# A minibinder at the aromatic face of an Imm33-like domain

Let's begin with a tryptophan. It sits on a strand of our target, a bacterial Imm33-like domain-containing protein, among aromatic and aliphatic side chains bordered by acidic loops. Facing it is an 84-residue helical minibinder. Nobody has measured binding here: every structure and outcome comes from computational prediction.

Here is the target: MEDSEVIRKQRTVCHRYSARFEPAAAGLKVGIARNVREGILPINGLRHPPAGNTTGWYIWAGEELSEDPDFFYPLHVEHLGEWCPEVLRFLGLPPGWRFLIAGDYEDAWEDQSLIDV

And here is the starting binder: MSEAERREKEFLRLAFGVAQHLFFGGPVDEAVLEGIREALRAAGEPTDLSPEELIRRQRELGARLFVRYFGASFRRRRERYRRR

Co-folded model of the target and the binder:
């Protein structure tokens, strides 16, 4: 998928949920769990305030997070489409936002607790 | 907000900040190591440790805090999609 098409979809998602658009630069990183490739649902995302070379995004599959410090793997945004293309359209949501997707189901919402810490 | 809540938020900001820095491959200098010691000390853990052990413990602390503070909010949303 071309970068301009991804940006257009991101703007559409932001408009749908009445959120400002805050893109995640391709050269910055997300944290992503390997289990997003295992067919486990839902796919979850949250955007913590970024620091340094991160977008603030963390993405994982299933109903539970793991306390294993190796649960998340750092991955440049430009490679995210190889891992989990279905999340790309949500990456324009600003810090403090979450999303959840499962097949045809999607939801996104703001959670102030992500930015209060 | 209470003083205890303010102190907890300051601790979380420090601990998550250092954890994010380390997770994404930020450089480890003495200022980062001192930030780790400060976060571990606030968590009641020993701090007279090698740089490698400080980093390991901070990564473990960051993972635990992430789950504790960000892991629960999806429950109501998951219930809605499961009814489909």
């Amino acid at each position: 998928m071309e970068d301009s098409e991804v940006i257009r979809k991101q703007r559409t998602v932001c408009h749908r949920y009445s959120a400002r658009f805050e893109p995640a630069a391709a050269g910055l990183k997300v944290g992503i769990a390997r289990n997003v490739r295992e067919g486990i649902l839902p796919i979850n995302g949250l955007r913590h305030p970024p620091a340094g070379n991160t977008t603030g995004w963390y993405i994982w599959a299933g109903e539970e997070l793991s306390e294993d410090p190796d649960f998340f793997y750092p991955l440049h945004v430009e490679h995210l489409g190889e891992w989990c293309p279905e999340v790309l359209r949500f990456l324009g949501l600003p810090p403090g936002w979450r999303f959840l997707i499962a097949g045809d189901y999607e939801d996104a919402w703001e959670d102030q607790s992500l930015i209060d810490v | 907000m209470s003083e205890a809540e303010r102190r907890e938020k300051e601790f979380l900001r420090l601990a998550f900040g250092v954890a994010q820095h380390l997770f994404f491959g930020g450089p480890v200098d003495e200022a980062v190591l001192e930030g780790i010691r400060e976060a571990l000390r606030a968590a009641g853990e020993p701090t007279d440790l090698s740089p490698e052990e400080l980093i390991r413990r901070q990564r473990e602390l960051g993972a635990r805090l992430f789950v504790r503070y960000f892991g629960a909010s999806f429950r109501r949303r998951r219930e809605r999609y499961r009814r489909r």

That tryptophan is target W60, and it meets F74 on binder helix 3. Along the same helix lie F66, F70 and Y81, while helix 1 contributes F16, Q20, F23 and F24. Each round makes replacements in the current lead, the best design so far, and is judged against it.

## The aromatic contacts at the helix ends

We start with F23->Y + Y81->I, and the design ranks lower. On helix 1, the tyrosine adds a hydrogen bond to the backbone of target F72 but loses target G31. On helix 3, isoleucine keeps target L100 and Y105 while giving up P42 and A102. Either replacement could be responsible.

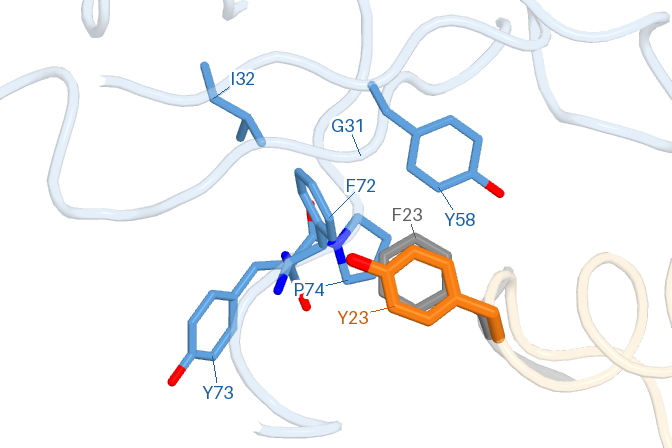
F23->Y, with the old side chain gray, the new one orange, and target residues including G31, F72 and P74 blue. The close-ups each come from a single predicted structure, whose polar contacts are dashed; the description keeps to bonds found in a majority of the models.

Y81->R, on its own, gives a poorer predicted binder. Tyrosine lies against target P42, L100, A102 and Y105, whereas arginine finds no lasting partner, and binder R78 and R82 lose their links to target E63. This largely nonpolar patch probably suits a ring better than a flexible, charged chain.

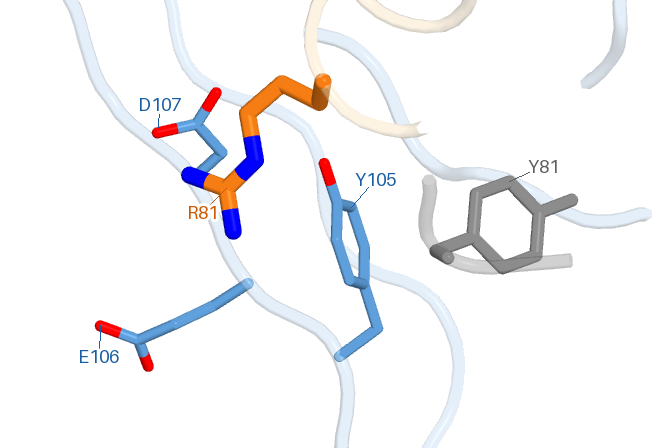
Y81->R near target Y105, E106 and D107, with the old binder superimposed on the new pose.

## The acidic loop and the patches on either side

Next comes V67->A, and the modelled interface improves. Both side chains touch target L65 and E67, so the local contacts don't explain the gain. Farther away, binder F16 gains target H48, and target Y58 trades its contact with binder F24 for a hydrogen bond with binder Q20. Perhaps the smaller residue lets the helices settle differently. We carry A67 forward.

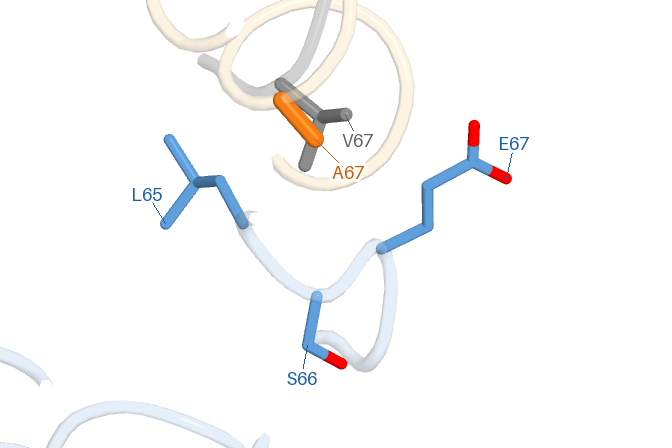
V67->A beside target L65, S66 and E67.

One turn along helix 3, G71->Q is predicted to be deleterious. Glycine only grazes target L65; glutamine rests against E64 and L65 and hydrogen-bonds to the L65 backbone. Notice that added contacts need not help, and these offer no clear reason for the decline.

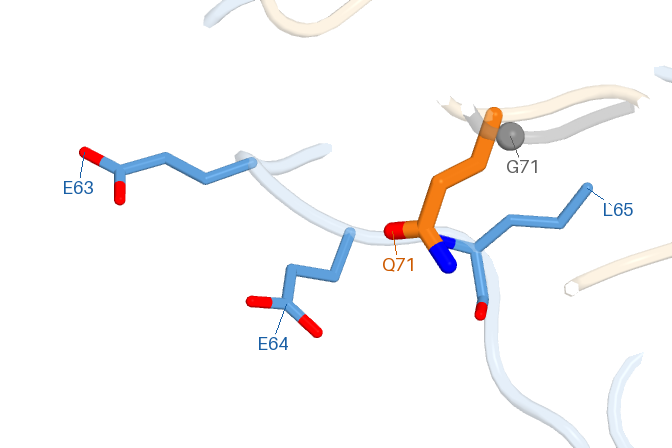
G71->Q beside target E63, E64 and L65.

With F23->L + Y81->W, we get a better predicted binder. Leucine keeps target F72 and exchanges G31, Y73 and P74 for Y58, while binder F24 picks up target G31. Tryptophan gives up target L100 and a hydrogen bond that the tyrosine makes to E63 in the current lead, but reaches L41. Its broad ring plausibly suits this nonpolar patch, though we can't divide the credit. Both replacements stay.

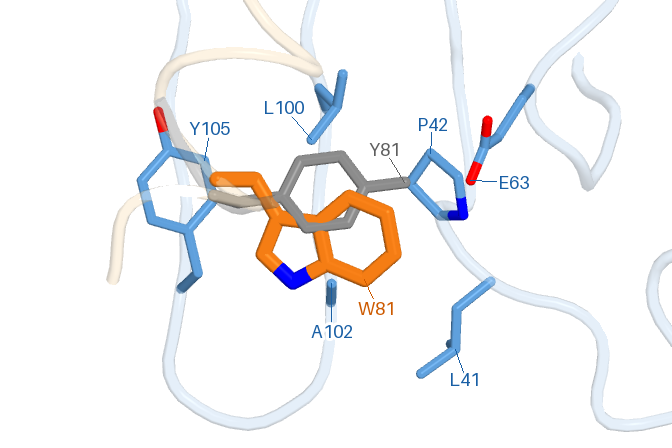
Y81->W among target L41, P42, E63, L100, A102 and Y105.

Back in the middle of helix 3, G71->V ranks lower. Valine makes fuller contact with target L65 than glycine does, but neighboring binder F70 loses target S113. A side chain here may disturb how the helix sits, at least with a bulky residue next door.

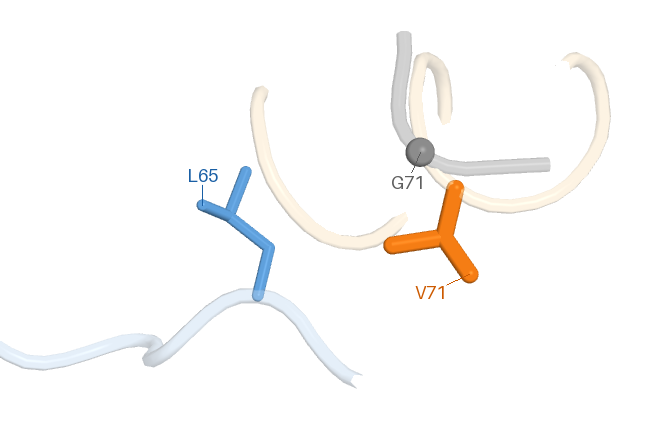
G71->V next to target L65.

## Helix 1 and the surface around target Y58

Now L23->I, and the modelled interface deteriorates. Leucine nestles against target Y58 and F72, while isoleucine only skims those rings and P74. The two are the same size, so shape is the likely cause: branching next to the backbone seems to put the bulk out of easy reach of the target.

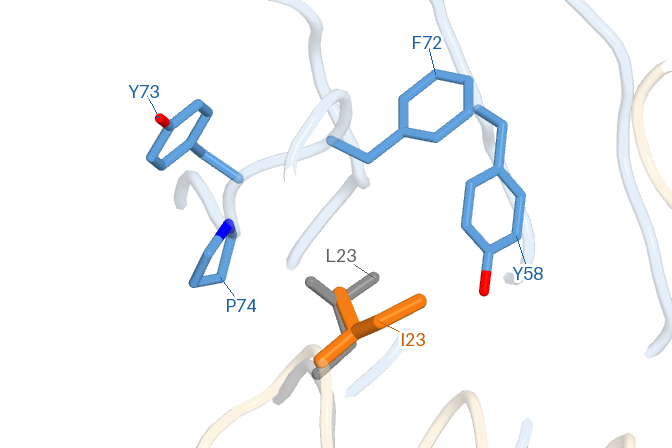
L23->I facing target Y58, F72, Y73 and P74.

At the adjacent position, F24->W is predicted to be deleterious. Phenylalanine contacts target K29, V30, G31, T54 and P74. Tryptophan retains only K29 and T54, although its backbone hydrogen-bonds to K29. Binder Q20 also shifts from target Y58 to the backbone of P49 and A51. The larger ring apparently fits less snugly.

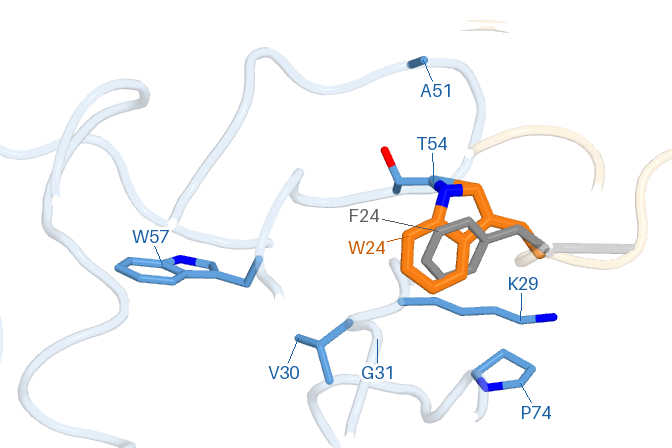
F24->W with target residues including K29, V30, G31, T54 and P74.

F16->I + L23->K yields a poorer predicted binder. Isoleucine preserves the contacts with target H48 and V117. Lysine swaps leucine's packing against target Y58 and F72 for hydrogen bonds to the backbone of P69 and F72. Lost nonpolar contact is a reasonable suspect, but this round doesn't isolate it.

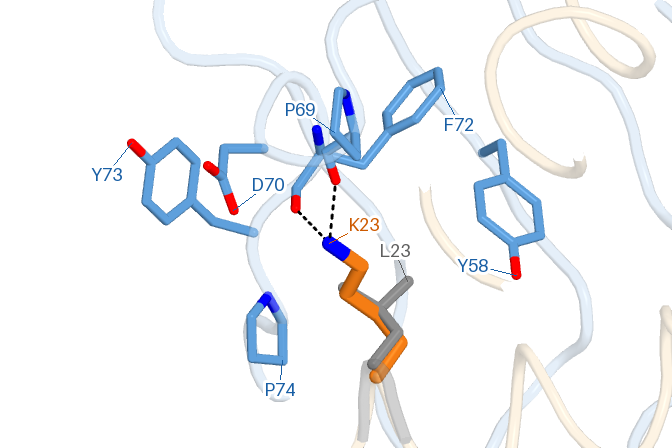
L23->K near target residues including Y58, P69, D70 and F72.

## The central strands around target W60

When we make A63->D + F74->M, the design ranks far lower. In the current lead, A63 touches target P69, and F74 sits among target N44, W60, R98 and W109. The variant can't be placed reliably, so we have no new contacts to read. A carboxylate near the acidic loop could hurt, as could losing the central ring.

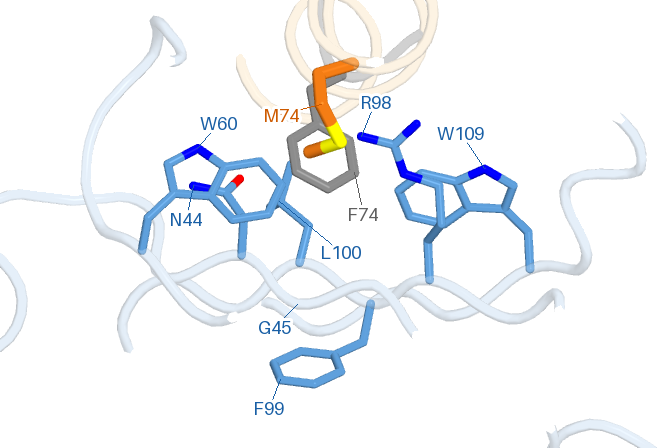
F74->M with target residues including N44, W60, R98 and W109.

The modelled interface deteriorates with L23->V + F74->Y. Tyrosine keeps the phenylalanine's partners and adds a hydrogen bond to the backbone of target G45. Valine hardly reaches target Y58 and F72, echoing isoleucine at that position. That may be the cost, although burying a hydroxyl could contribute too.

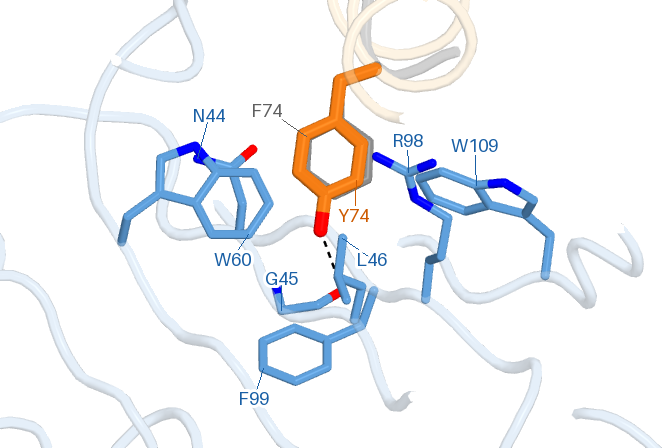
F74->Y with target residues including N44, G45, W60 and W109.

Now take Q20->Y + F74->W, which ranks lower. Tyrosine lies against target H48 and Y58, hydrogen-bonding to H48 where glutamine bonds to Y58. Meanwhile, binder F16 and L23 lose their respective contacts with those residues. Tryptophan keeps target W109 but leaves N44, W60 and R98 for P42, E63 and L100, suggesting that it is too large for the original seat.

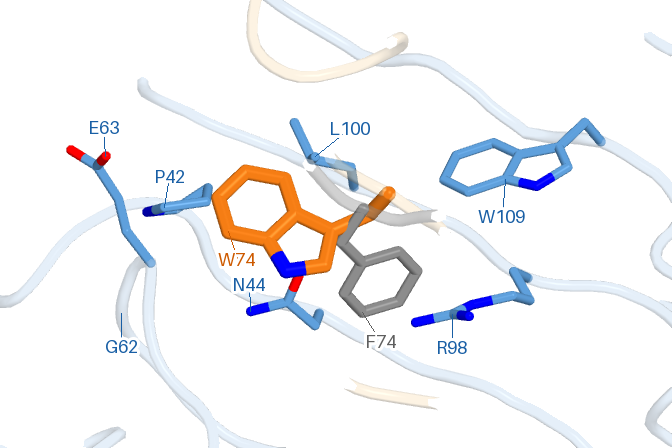
F74->W among target residues including P42, E63, L100 and W109.

Q20->T + R77->F is predicted to be strongly deleterious. Threonine preserves the hydrogen bond to target Y58 and touches T54. Phenylalanine gives up arginine's salt bridge with target D107 and its contact with W109, turning toward P42, E63, A102 and Y105. The broken charge pair is the likelier culprit, though neither replacement is tested alone.

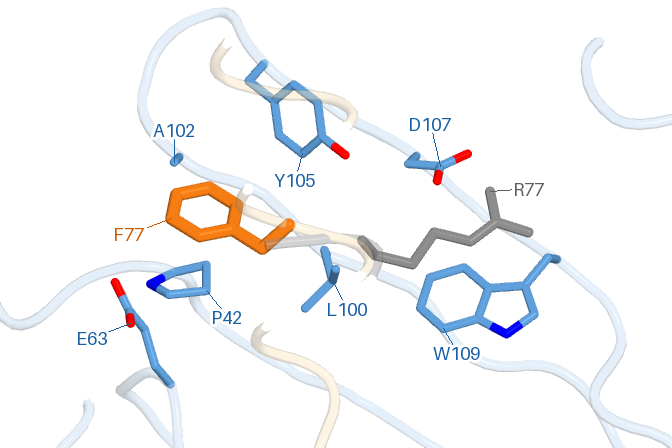
R77->F with target residues including P42, Y105, D107 and W109.

## Across the site, from flanking loops to strands

F70->W + R77->K is predicted to be roughly neutral. Tryptophan keeps target H48, L114 and V117 and the hydrogen bond from its own backbone to R98; it also reaches L46 and hydrogen-bonds to S113. Lysine maintains the salt bridge with target D107 and the contact with W109, so either positive side chain may serve. The current lead stays as it is.

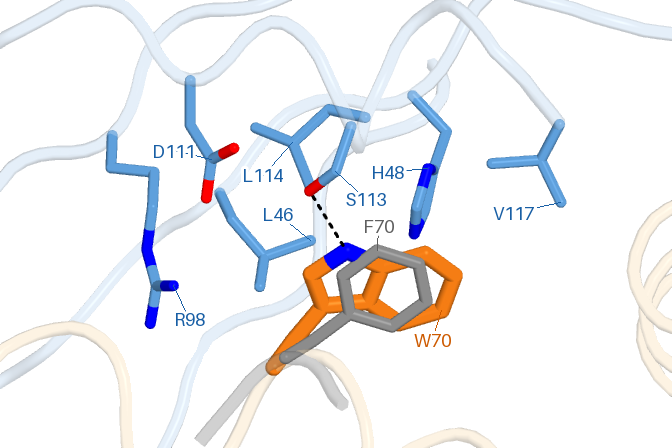
F70->W among target residues including L46, H48, S113, L114 and V117.

Over on helix 1, F24->N makes a poorer predicted binder. Asparagine holds on to target K29 but loses V30, G31, T54 and P74. Taken with the tryptophan result, this suggests a surface fitted to a nonpolar ring of phenylalanine's size.

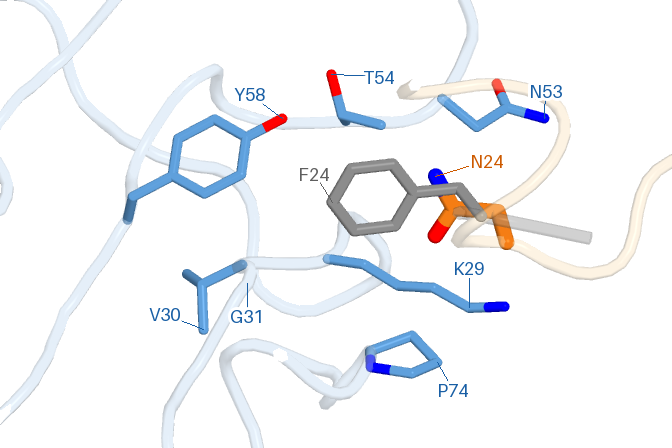
F24->N facing target residues including K29, V30, G31, T54 and P74.

Then comes F70->S + G71->Q, and the modelled interface improves. Serine gives up the ring's packing against target H48, S113, L114 and V117, along with the backbone hydrogen bond to R98, and only brushes L46, L65 and L114. Glutamine leans on target L65. Elsewhere, binder F66 gains target W60, while binder R13 and Q20 hydrogen-bond to the backbones of target I115 and P49, respectively.

Remember that G71->Q alone ranks lower in an earlier background. Removing the neighboring ring may let the helix settle and accommodate glutamine, but we have no serine-only variant to check. The pair joins the current lead.

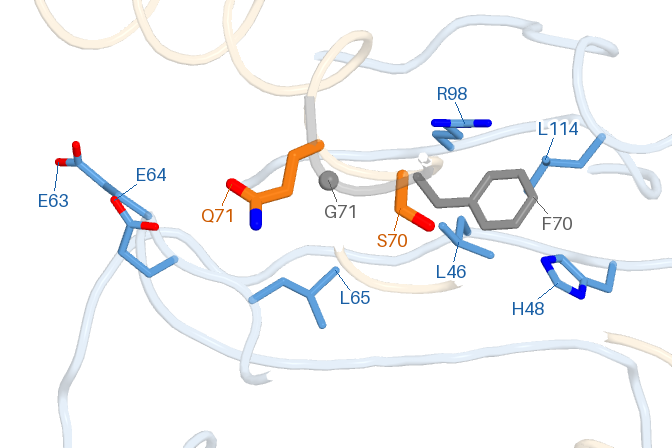
F70->S + G71->Q with target residues including L46, H48, L65, R98 and L114.

In this background, F74->W alone ranks lower. Phenylalanine contacts target N44, L46, W60, R98 and W109. Tryptophan keeps only N44, now with a hydrogen bond, and moves toward G62, E63 and E64. It seems to exchange a sheltered aromatic seat for a polar loop that suits it less well.

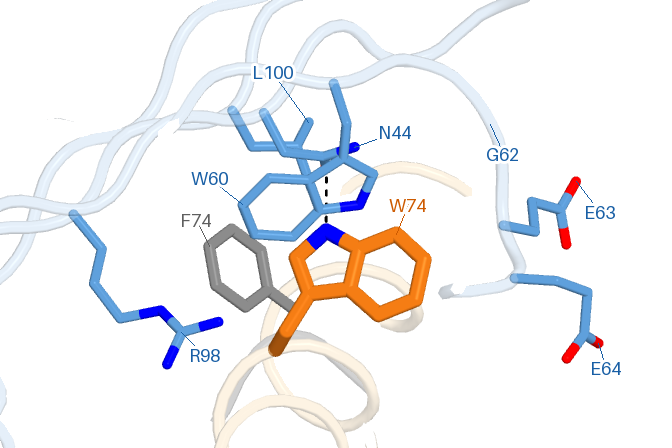
F74->W with target residues including N44, W60, G62, E63 and E64.

## What this target wants

The best design overall carries F23->L + V67->A + F70->S + G71->Q + Y81->W. It ranks far higher than the start, and its interface is predicted with confidence.

Here is its sequence: MSEAERREKEFLRLAFGVAQHLLFGGPVDEAVLEGIREALRAAGEPTDLSPEELIRRQRELGARLFARYSQASFRRRRERWRRR

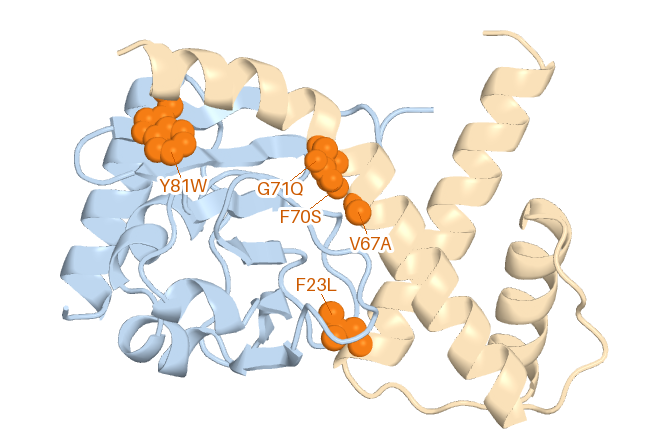
The final complex, with the target pale blue, the binder pale orange, and side chains that differ from the start as orange spheres.

So what do the predictions favor? They favor phenylalanine at binder position 74, against target W60 and W109, and at binder position 24, against target V30, G31 and P74. Binder position 23 does best with leucine reaching target Y58 and F72, and position 81 with a broad aromatic ring over target P42 and Y105, although leucine and tryptophan enter only as a pair. A positive charge at binder position 77, opposite target D107, also appears preferred.

In the middle of helix 3, the predictions favor alanine at 67, and serine at 70 together with glutamine at 71. Binder F66 and Q20 supply aromatic packing and hydrogen bonds around target Y58, though neither is tested alone.

What they disfavor is tryptophan at binder positions 24 or 74, asparagine at 24, arginine at 81, branching next to the backbone at 23, and added bulk at 71 while F70 remains. An acid at binder position 63 is suspect as well. Across this site, an extra hydrogen bond is a poor reason to give up a well-fitted nonpolar contact.